The target was a TfoX family protein from Betaproteobacteria.

Target sequence: MPKPLTPRQRFAHHVVDALRGFGPVEARAMFGGFGIFRHGLMFGLIADDQLYFKADDQSAPEFAARGLNPFRYTAKGRTTELRYFQAPPEVFDDDQQMAEWAGKGYECALRAQRVKDARSARSAARRKATPRPRPG

Starting binder sequence: MNVLEFLFEGFIKEAKKMKSKEEFRRQFKDFLSLLDDDTTKKEFESLIVFFYKEYGGFNLELKAIMIESIREEIGIELDFEKVLEKIKKQ

Predicted structure:
């Protein structure tokens, strides 16, 4: 008999199921919540039974226009915002809406990956290069 | 101190429970997935120093794993000797 899921695990399973129309995703437990990954890229966050999607300067205005708030984390009297914004609540009732908003998060993750790849390429080039004297 | 260190405290609490270096590496890479793409080299250096201060011990293997993971996941090369010297001055 499988062990009963905790309330947090049940919500994560619900989110993964609701993302079926977007495509295969994986929930990974992370520090009191879950990260939502596709093809190894994190594009969603579950905290306090709320789903958030990754955003950047390009996509954040779309979330803000809908009155959706960034994830806020408070400890030691300080509050910090992550660039993860609330999913609109209708995503749970409409597979097409879920795919659209999850897509915004995943495209953001792809943009971030391109930045990381460019950094890796520059770092590799510097390790192979020796500083060259310049003619005066 | 800074926002990055504040988020990292949760990871540190879980790191103390981890049974293997492979679990540490996986969970550290997951933590890196939360970070904005504008996190700087100096911020990552401070993160590693903060880890050793709060983790309660010195471990060259975990430091190496963190530096390697930052290179692999973020594309930033940290200077191993520079970070080590900062840790020793704590």
């Amino acid at each position: 008999m499988p062990k009963p899921l905790t309330p947090r695990q049940r919500f994560a399973h619900h989110v993964v199921d609701a993302l079926r129309g977007f495509g295969p995703v994986e929930a990974r437990a992370m520090f009191g919540g879950f990260g939502i990954f596709r093809h190894g890229l994190m594009f969603g966050l579950i905290a306090d039974d709320q789903l958030y999607f990754k955003a950047d300067d390009q996509s954040a205005p779309e979330f803000a226009a809908r009155g959706l708030n960034p994830f806020r984390y408070t400890a030691k009297g300080r509050t910090t915002e992550l660039r993860y914004f609330q999913a609109p609540p209708e995503v749970f009732d409409d597979d097409q809406q879920m795919a659209e908003w999850a897509g915004k998060g995943y495209e953001c993750a792809l943009r971030a990956q391109r930045v990381k790849d460019a950094r890796s390429a520059r770092s590799a080039a510097r390790r192979k290069a020796t500083p060259r004297p310049r003619p005066g | 101190m800074n926002v990055l260190e504040f988020l990292f405290e949760g990871f540190i609490k879980e790191a103390k429970k981890m049974k293997s270096k492979e679990e540490f590496r996986r969970q550290f890479k997951d933590f890196l997935s939360l970070l904005d793409d504008d996190t700087t080299k100096k911020e990552f250096e401070s993160l590693i120093v903060f880890f050793y201060k709060e983790y309660g011990g010195f471990n060259l293997e975990l430091k190496a794993i963190m530096i390697e993971s930052i290179r692999e996941e973020i594309g930033i090369e940290l200077d191993f000797e520079k970070v080590l010297e900062k840790i020793k001055k704590q």

All structures and outcomes were computed, not measured, with changes in binding judged by how a structure prediction model scored each variant's interface.

The first trial swapped binder Phe6 to Tyr and Glu73 to Lys. Phe6, in helix 1, lay against target Tyr73, Thr74, Ala75 and Thr80, while Glu73, in helix 4, grazed target Lys116. The variant was inferior by the score, so the starting design remained the baseline. It could not be placed reliably on the target, leaving no contacts to explain the loss.

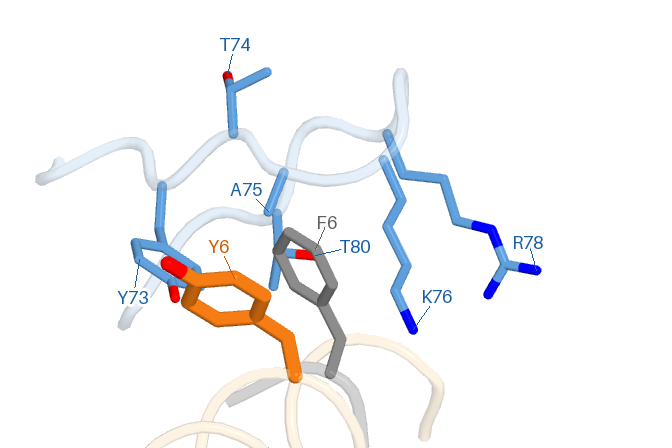
Binder Phe6 to Tyr, overlaid on the earlier pose, with the old side chain gray, the new one orange and target residues, including Tyr73 and Thr80, blue. Only one of the repeated predictions is pictured each time, with dashes for its possible hydrogen bonds; some don't hold up in repeat predictions, and the text doesn't count them.

Trial 2 changed binder Phe6 to Arg, Leu7 to Gly and Glu14 to Tyr. Phe6 and Leu7 shared target Tyr73, Leu7 also met target Leu82, and Glu14 brushed target Phe31. This design scored as inferior, and its binding position was uncertain. Removing two neighboring hydrophobic side chains may have undermined the packing of helix 1.

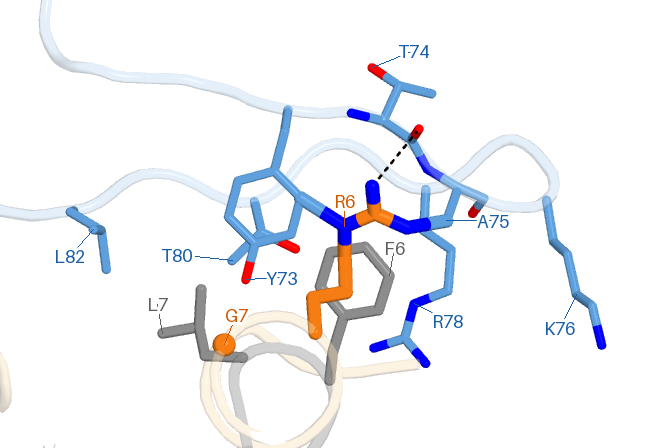
Binder Phe6 to Arg and Leu7 to Gly, near target Tyr73, Thr80 and Leu82.

Trial 3 combined binder Glu14 to Pro, Phe31 to His and Glu77 to Phe. Glu14 lightly touched target Phe31, against which the binder's own Phe31 rested; loop residue Glu77 met target Ser123 and formed a salt bridge with target Arg127. The score was essentially unchanged. Pro14 and His31 both contacted target Phe31, with His31 also hydrogen-bonding to its backbone and reaching target Met30. Phe77 had no lasting partner, so the bridge was perhaps dispensable or compensated for.

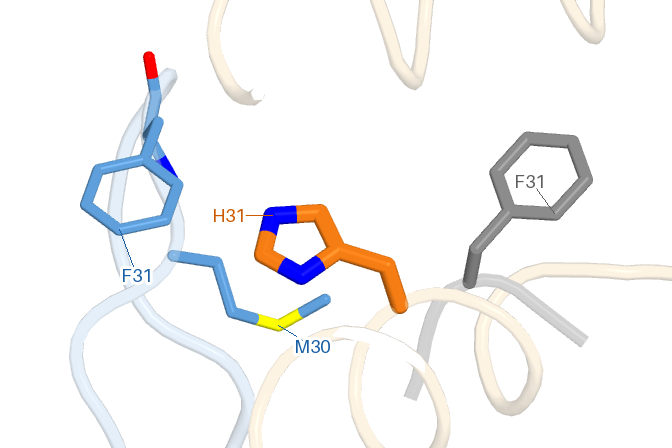
Binder Phe31 to His, beside target Met30 and Phe31.

In trial 4, the binder swaps were Thr39 to Arg, Arg71 to Met and Ile74 to Leu. Thr39 skimmed target Arg119, Arg71 sat near the similarly charged target Arg127, and Ile74 leaned on target Lys116. The result was about level with the baseline. Arg39 made no stable contact, Met71 removed the like-charge pairing, and Leu74 added a backbone hydrogen bond to target Arg119, apparently with little net benefit.

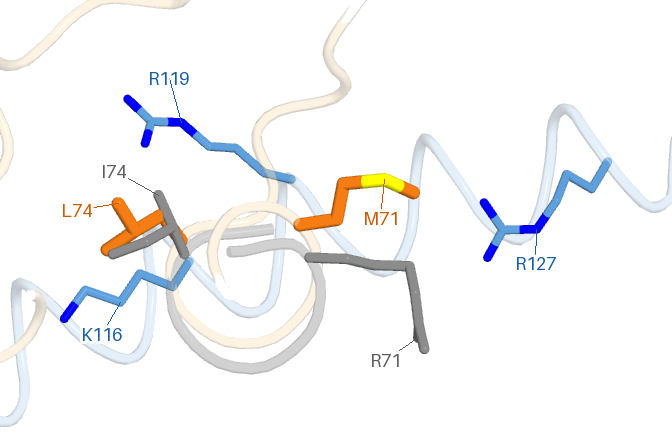
Binder Ile74 to Leu and Arg71 to Met, with target Lys116, Arg119 and Arg127.

Trial 5 swapped binder Met1 to Gln and Glu77 to Tyr. Met1 made a backbone hydrogen bond to target Arg78, and Glu77 paired with target Arg127. The score hardly moved. Gln1 kept the backbone bond, which needs no particular side chain, and Tyr77 lay against target Ser123 and Arg127, suggesting that this binder position did not require a charge.

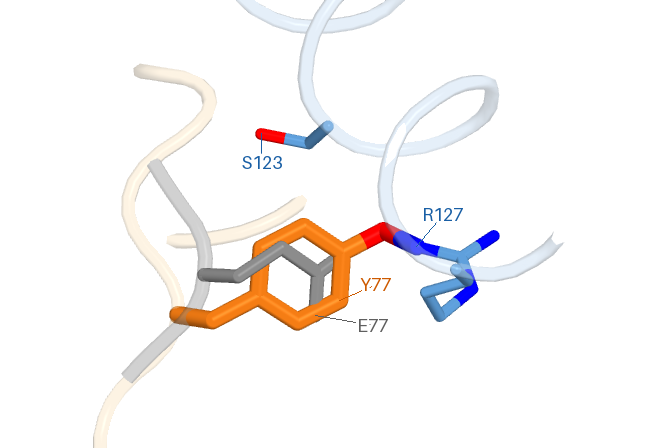
Binder Glu77 to Tyr, beside target Ser123 and Arg127.

Trial 6 changed binder Glu9 to Leu and Glu77 to Asp, whose original side chains formed salt bridges with target Lys76 and Arg127, respectively. The variant was comparable to the baseline. Leu9 still touched target Lys76 without the charge pairing, while Asp77 kept its bridge and hydrogen-bonded to target Ser123. The Glu9 bridge therefore seemed to contribute little.

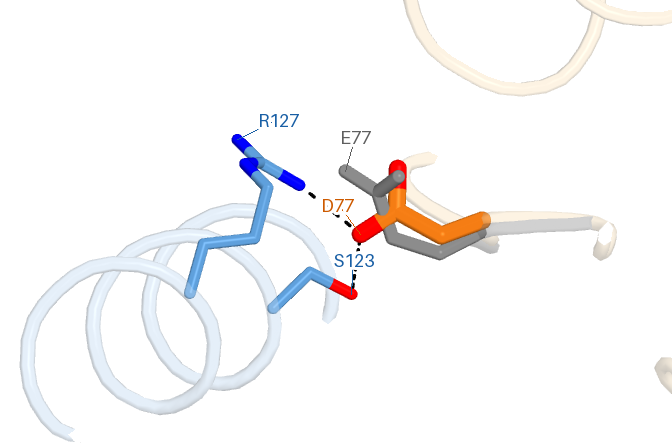
Binder Glu77 to Asp, beside target Ser123 and Arg127.

Trial 7 paired binder Gln27 to Tyr with Glu77 to Tyr. Gln27, in helix 2, only just reached target Phe31, and Glu77 bridged to target Arg127. The score showed no real difference. Tyr27 packed against target Met30 and Phe31 and bonded to the latter's backbone, while Tyr77 hydrogen-bonded to target Arg127. Extra contacts evidently did not guarantee stronger predicted binding.

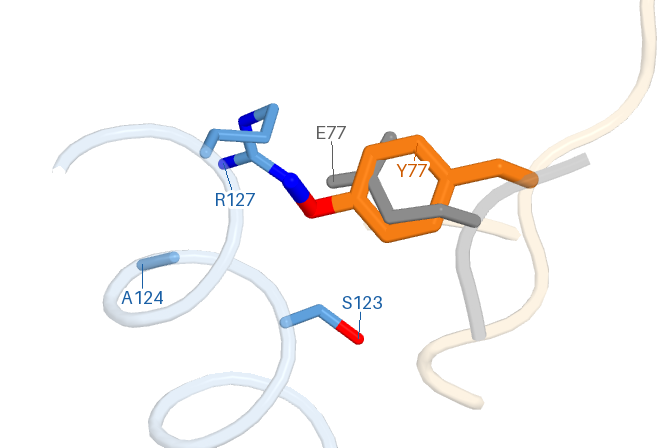
Binder Glu77 to Tyr, with target Ser123, Ala124 and Arg127.

Trial 8 swapped binder Ser33 to Gln and Ile74 to Met. Ser33, in helix 2, touched target Met42, and Ile74, in helix 4, touched target Lys116. By the score this design was far superior, and it became the baseline. Gln33 hydrogen-bonded to the backbone of target Gly40 and Met42 and made a backbone bond to target Tyr84. Met74 added a backbone bond to target Arg119, and binder Asp30 gained packing against target Phe37. The longer glutamine plausibly reached groups that serine could not. Since Leu74 had made the same Arg119 bond without a gain, Gln33 was the likelier contributor, although neither swap was tested alone.

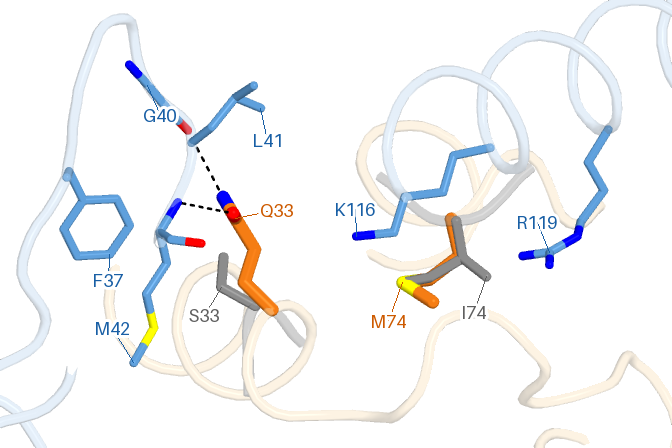
Binder Ser33 to Gln and Ile74 to Met, with target Gly40, Met42, Lys116 and Arg119.

Trial 9 changed binder Asp37 to Val and Lys89 to Ala. Loop residue Asp37 touched target Ala112 and made a backbone bond to target Arg119; Lys89 had no consistent partner. The pair proved superior by the score and was carried forward. Val37 kept those contacts and added target Val115 and Lys116, while binder Leu34 shifted toward target Leu45 and Leu82, and binder Asp36 formed a salt bridge with target Arg83. Valine probably suited the nonpolar groups on this target helix better than a carboxylate did.

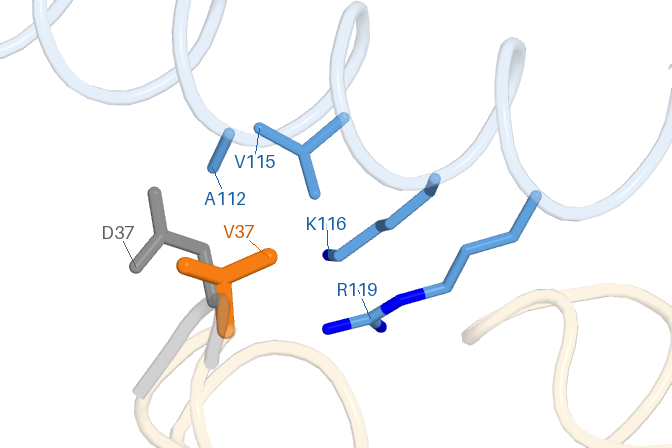
Binder Asp37 to Val, among target Ala112, Val115, Lys116 and Arg119.

Trial 10 introduced binder Phe31 to Leu and Gln33 to Asp. The binder's phenylalanine rested on target Phe31, and Gln33 bonded to the backbone of target Gly40 and Met42. The outcome was far inferior by the score. Leu31 retained its partner, but Asp33 lost those bonds, instead making a backbone bond to target Lys54 and a salt bridge with target Lys116. Aspartate is shorter and its side chain cannot donate hydrogen bonds, which may explain the drop.

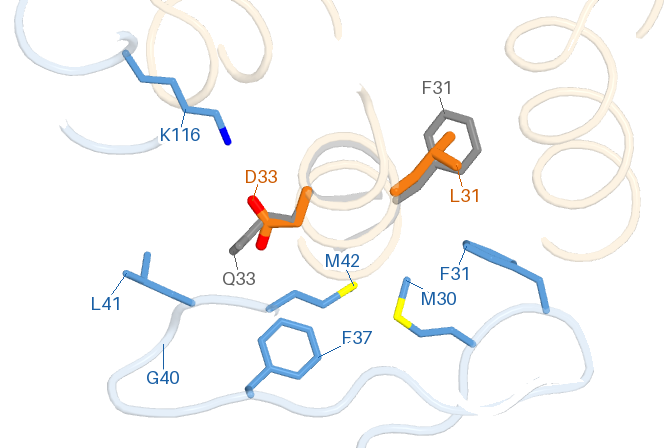
Binder Gln33 to Asp and Phe31 to Leu, with target Phe31, Gly40, Met42 and Lys116.

Trial 11 swapped binder Phe11 to Leu, Leu34 to His and Met74 to Phe. Phe11 contacted target Phe31, Leu34 nestled among target Leu45, Leu82 and Tyr84, and Met74 met target Lys116 and Arg119. The score rated the variant far inferior. No dependable arrangement of the complex emerged, so a polar histidine in a hydrophobic patch was only one possible cause.

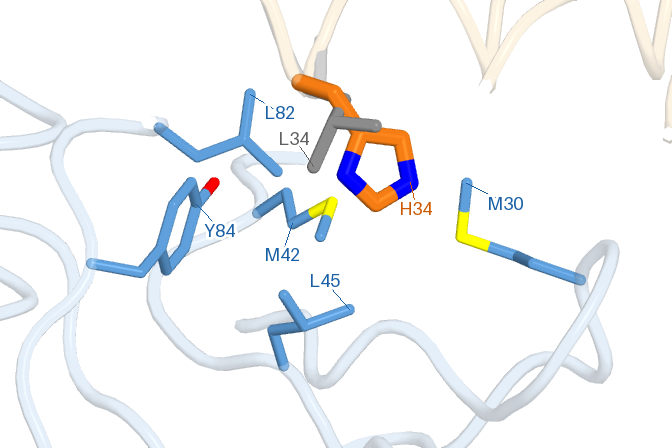
Binder Leu34 to His, among target Met42, Leu45, Leu82 and Tyr84.

Trial 12 changed binder Leu7 to Tyr and Gly75 to Trp. Leu7 lay against target Tyr73 and Leu82, while loop residue Gly75 skirted the target helix around Arg119. This design was far inferior to the baseline by the score. Tyr7 traded target Tyr73 for Phe71, and Trp75 pressed on target Lys116, Arg119 and Ser120. Binder Glu14 lost its packing and Glu77 its salt bridge, suggesting that the added bulk displaced the binder.

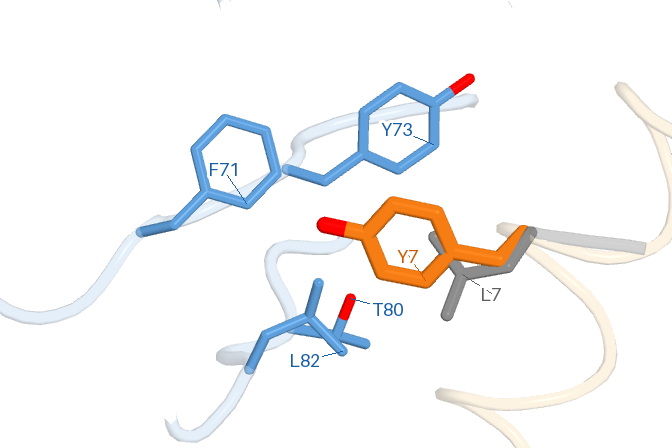
Binder Leu7 to Tyr, near target Phe71, Tyr73 and Leu82.

Trial 13 combined binder Phe6 to Ile, Ile76 to Tyr and Glu77 to Asp. Phe6 sat on target Tyr73 and Ala75, Ile76 grazed target Arg119, and Glu77 paired with target Arg127. The variant scored as superior, and all three swaps entered the baseline. Ile6 contacted target Tyr73, Arg78 and Thr80, Tyr76 packed against and hydrogen-bonded to target Arg119, and Asp77 preserved the bridge. A better fit at either the target strands or the target helix could have been responsible.

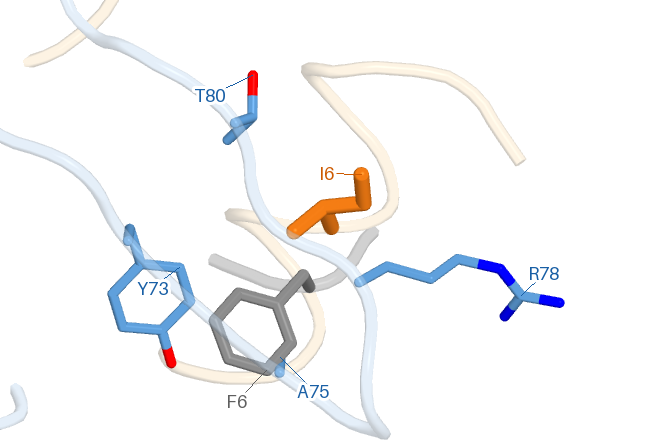
Binder Phe6 to Ile, with target Tyr73, Ala75, Arg78 and Thr80.

In trial 14, the binder swaps were Leu34 to Ile and Asp36 to Ser. Leu34 touched target Phe31, Met42, Leu82 and Tyr84, and Asp36 bridged to target Arg83. By the score, the result was inferior. Ile34 gained target Met30 but lost Leu82 and Tyr84, and Ser36 held no partner. The losses may have mattered together, but neither could be blamed individually.

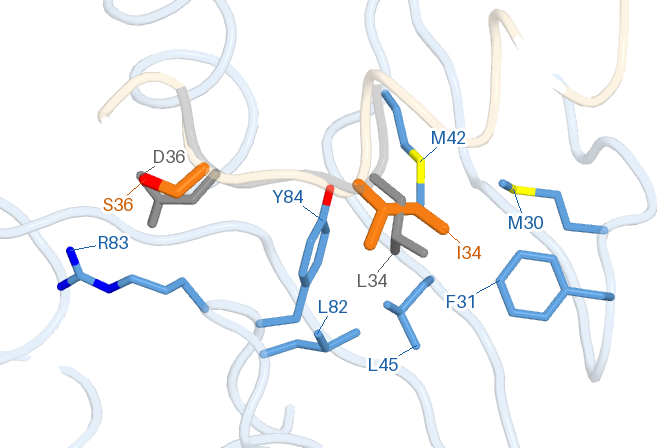
Binder Leu34 to Ile and Asp36 to Ser, with target Met30, Leu82, Arg83 and Tyr84.

Trial 15 swapped binder Leu7 to Arg, Glu9 to Asp and Phe31 to Leu. Leu7 met target Tyr73 and Leu82, Glu9 paired with target Lys76, and binder Phe31 met target Phe31. The combination was inferior by the score. Arg7 bonded to the backbone of target Glu81 but left target Tyr73, Asp9 lost the salt bridge, and Leu31 touched target Met30 and Phe31. Poorer hydrophobic packing at binder position 7 was a plausible contributor.

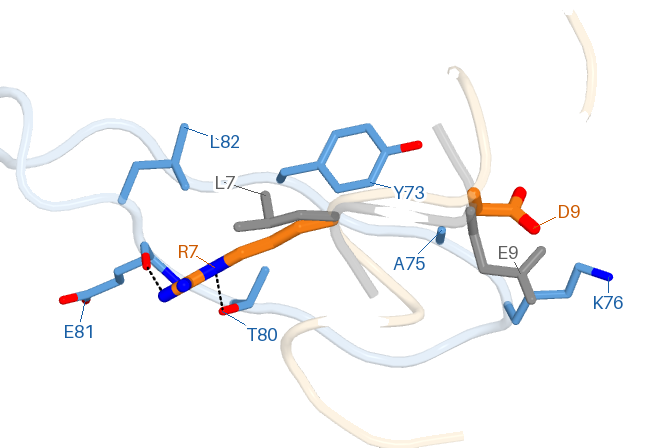
Binder Leu7 to Arg and Glu9 to Asp, near target Tyr73, Lys76, Glu81 and Leu82.

Trial 16 paired binder Leu7 to Tyr with Leu35 to Ile. Leu7 rested on target Tyr73 and Leu82, while Leu35 scarcely reached target Lys54. The score marked this variant as inferior. Tyr7 kept both partners and hydrogen-bonded to target Thr80, but Ile35 made no lasting contact and binder Gln33 lost its bond to target Tyr84. The contacts gave no clear explanation, though every design replacing Leu7 had fared worse.

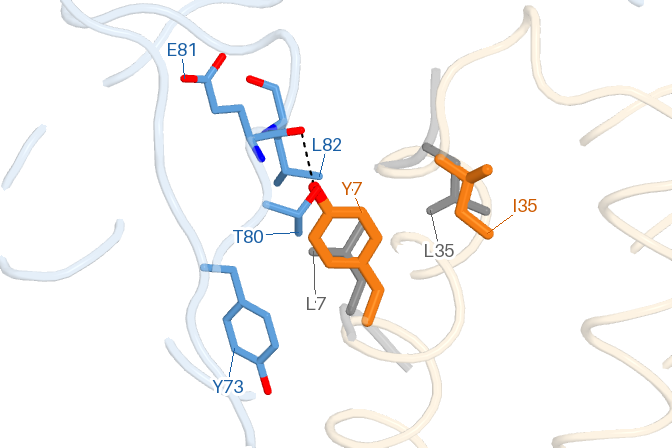
Binder Leu7 to Tyr and Leu35 to Ile, with target Tyr73, Thr80 and Leu82.

Trial 17 changed binder Ile6 to Val, Leu34 to Ile and Tyr76 to Arg. Ile6 touched target Tyr73, Arg78 and Thr80, Leu34 sat in the patch around target Met42 and Leu82, and Tyr76 bonded to target Arg119. The design roughly tied with the baseline. Val6 contacted target Tyr73 and Ala75, Ile34 met target Met30, Phe31 and Met42, and Arg76 stayed against target Arg119 despite their like charges. Isoleucine thus appeared tolerable at binder position 34 in this setting.

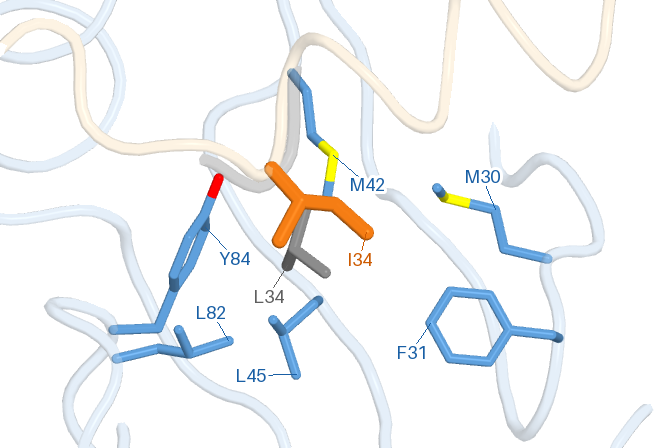
Binder Leu34 to Ile, among target Met30, Phe31, Met42 and Leu82.

Trial 18 swapped binder Val3 to Pro and Asp36 to Pro. Val3, early in helix 1, leaned on target Thr80, and loop residue Asp36 bridged to target Arg83. Superior by the score, this variant became the baseline. Pro3 only brushed target Thr80 and Pro36 had no stable partner. However, binder Ile6, Leu7 and Leu34 gained target Thr79, Phe31 and Met30, respectively, while some contacts with target Met42 and Tyr84 disappeared. Proline restricts the backbone, so the swaps may have helped by positioning their neighbors.

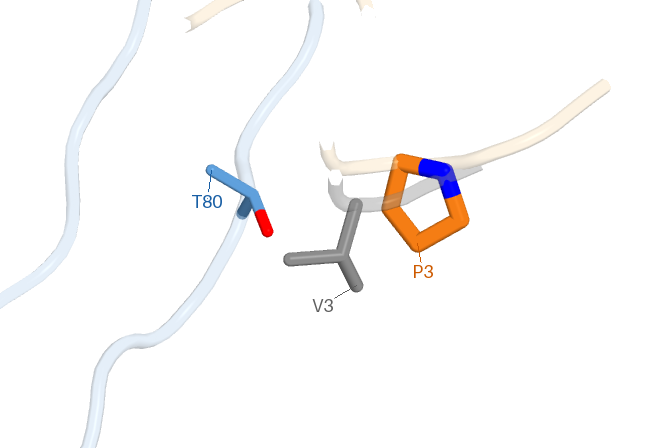
Binder Val3 to Pro, beside target Thr80.

Trial 19 changed binder Met18 to Ala and Met74 to Val. Met18 had no regular target contact, and Met74 made a backbone bond to target Arg119. The score was about the same, and the baseline stood. Ala18 remained uninvolved, binder Glu9 gained a bridge to target Lys76, and Val74 kept the backbone bond, which apparently did not depend on methionine.

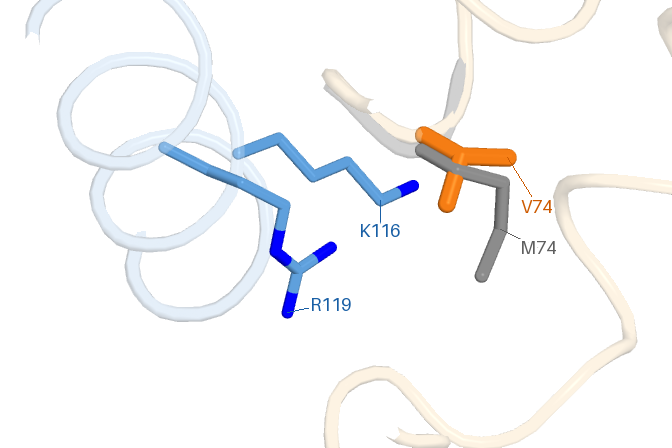
Binder Met74 to Val, with target Lys116 and Arg119.

The best design came from trial 18 and was far superior to the start by the score, with a confidently predicted interface. It carried Val3 to Pro, Phe6 to Ile, Ser33 to Gln, Asp36 to Pro, Asp37 to Val, Ile74 to Met, Ile76 to Tyr and Glu77 to Asp.

Final binder sequence: MNPLEILFEGFIKEAKKMKSKEEFRRQFKDFLQLLPVDTTKKEFESLIVFFYKEYGGFNLELKAIMIESIREEMGYDLDFEKVLEKIKAQ

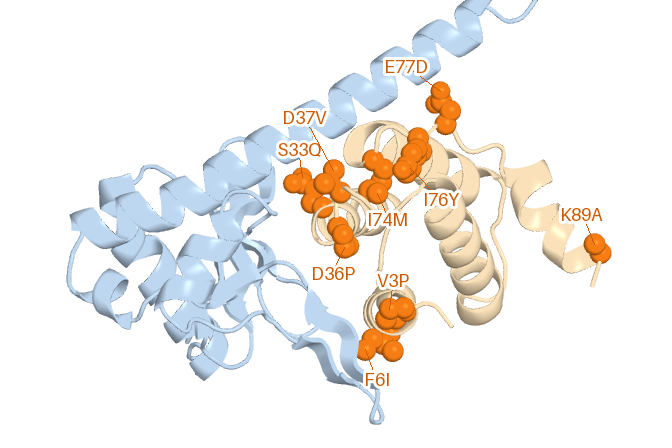
The final complex, with the target pale blue, the binder pale orange and side chains that differ from the start as orange spheres.

Because swaps always came in groups, the preferences of single positions remained inferences. The predictions favored aliphatic side chains at binder positions 6 and 7, particularly Leu7, against target Tyr73, Thr80 and Leu82, with binder Phe11, Phe31 and Leu34 gathered around target Phe31. They favored glutamine at binder position 33 to reach the backbone of target Gly40 and Met42, and a small hydrophobic residue at 37 against target Ala112, Val115 and Lys116. Prolines at binder positions 3 and 36 were favored as a pair, while positions 74, 76 and 77, facing target Arg119 and Arg127, accepted varied side chains. The designs to avoid, by these predictions, were those with tyrosine or arginine at binder position 6, glycine, arginine or tyrosine at 7, aspartate at 33, histidine at 34 or tryptophan at 75.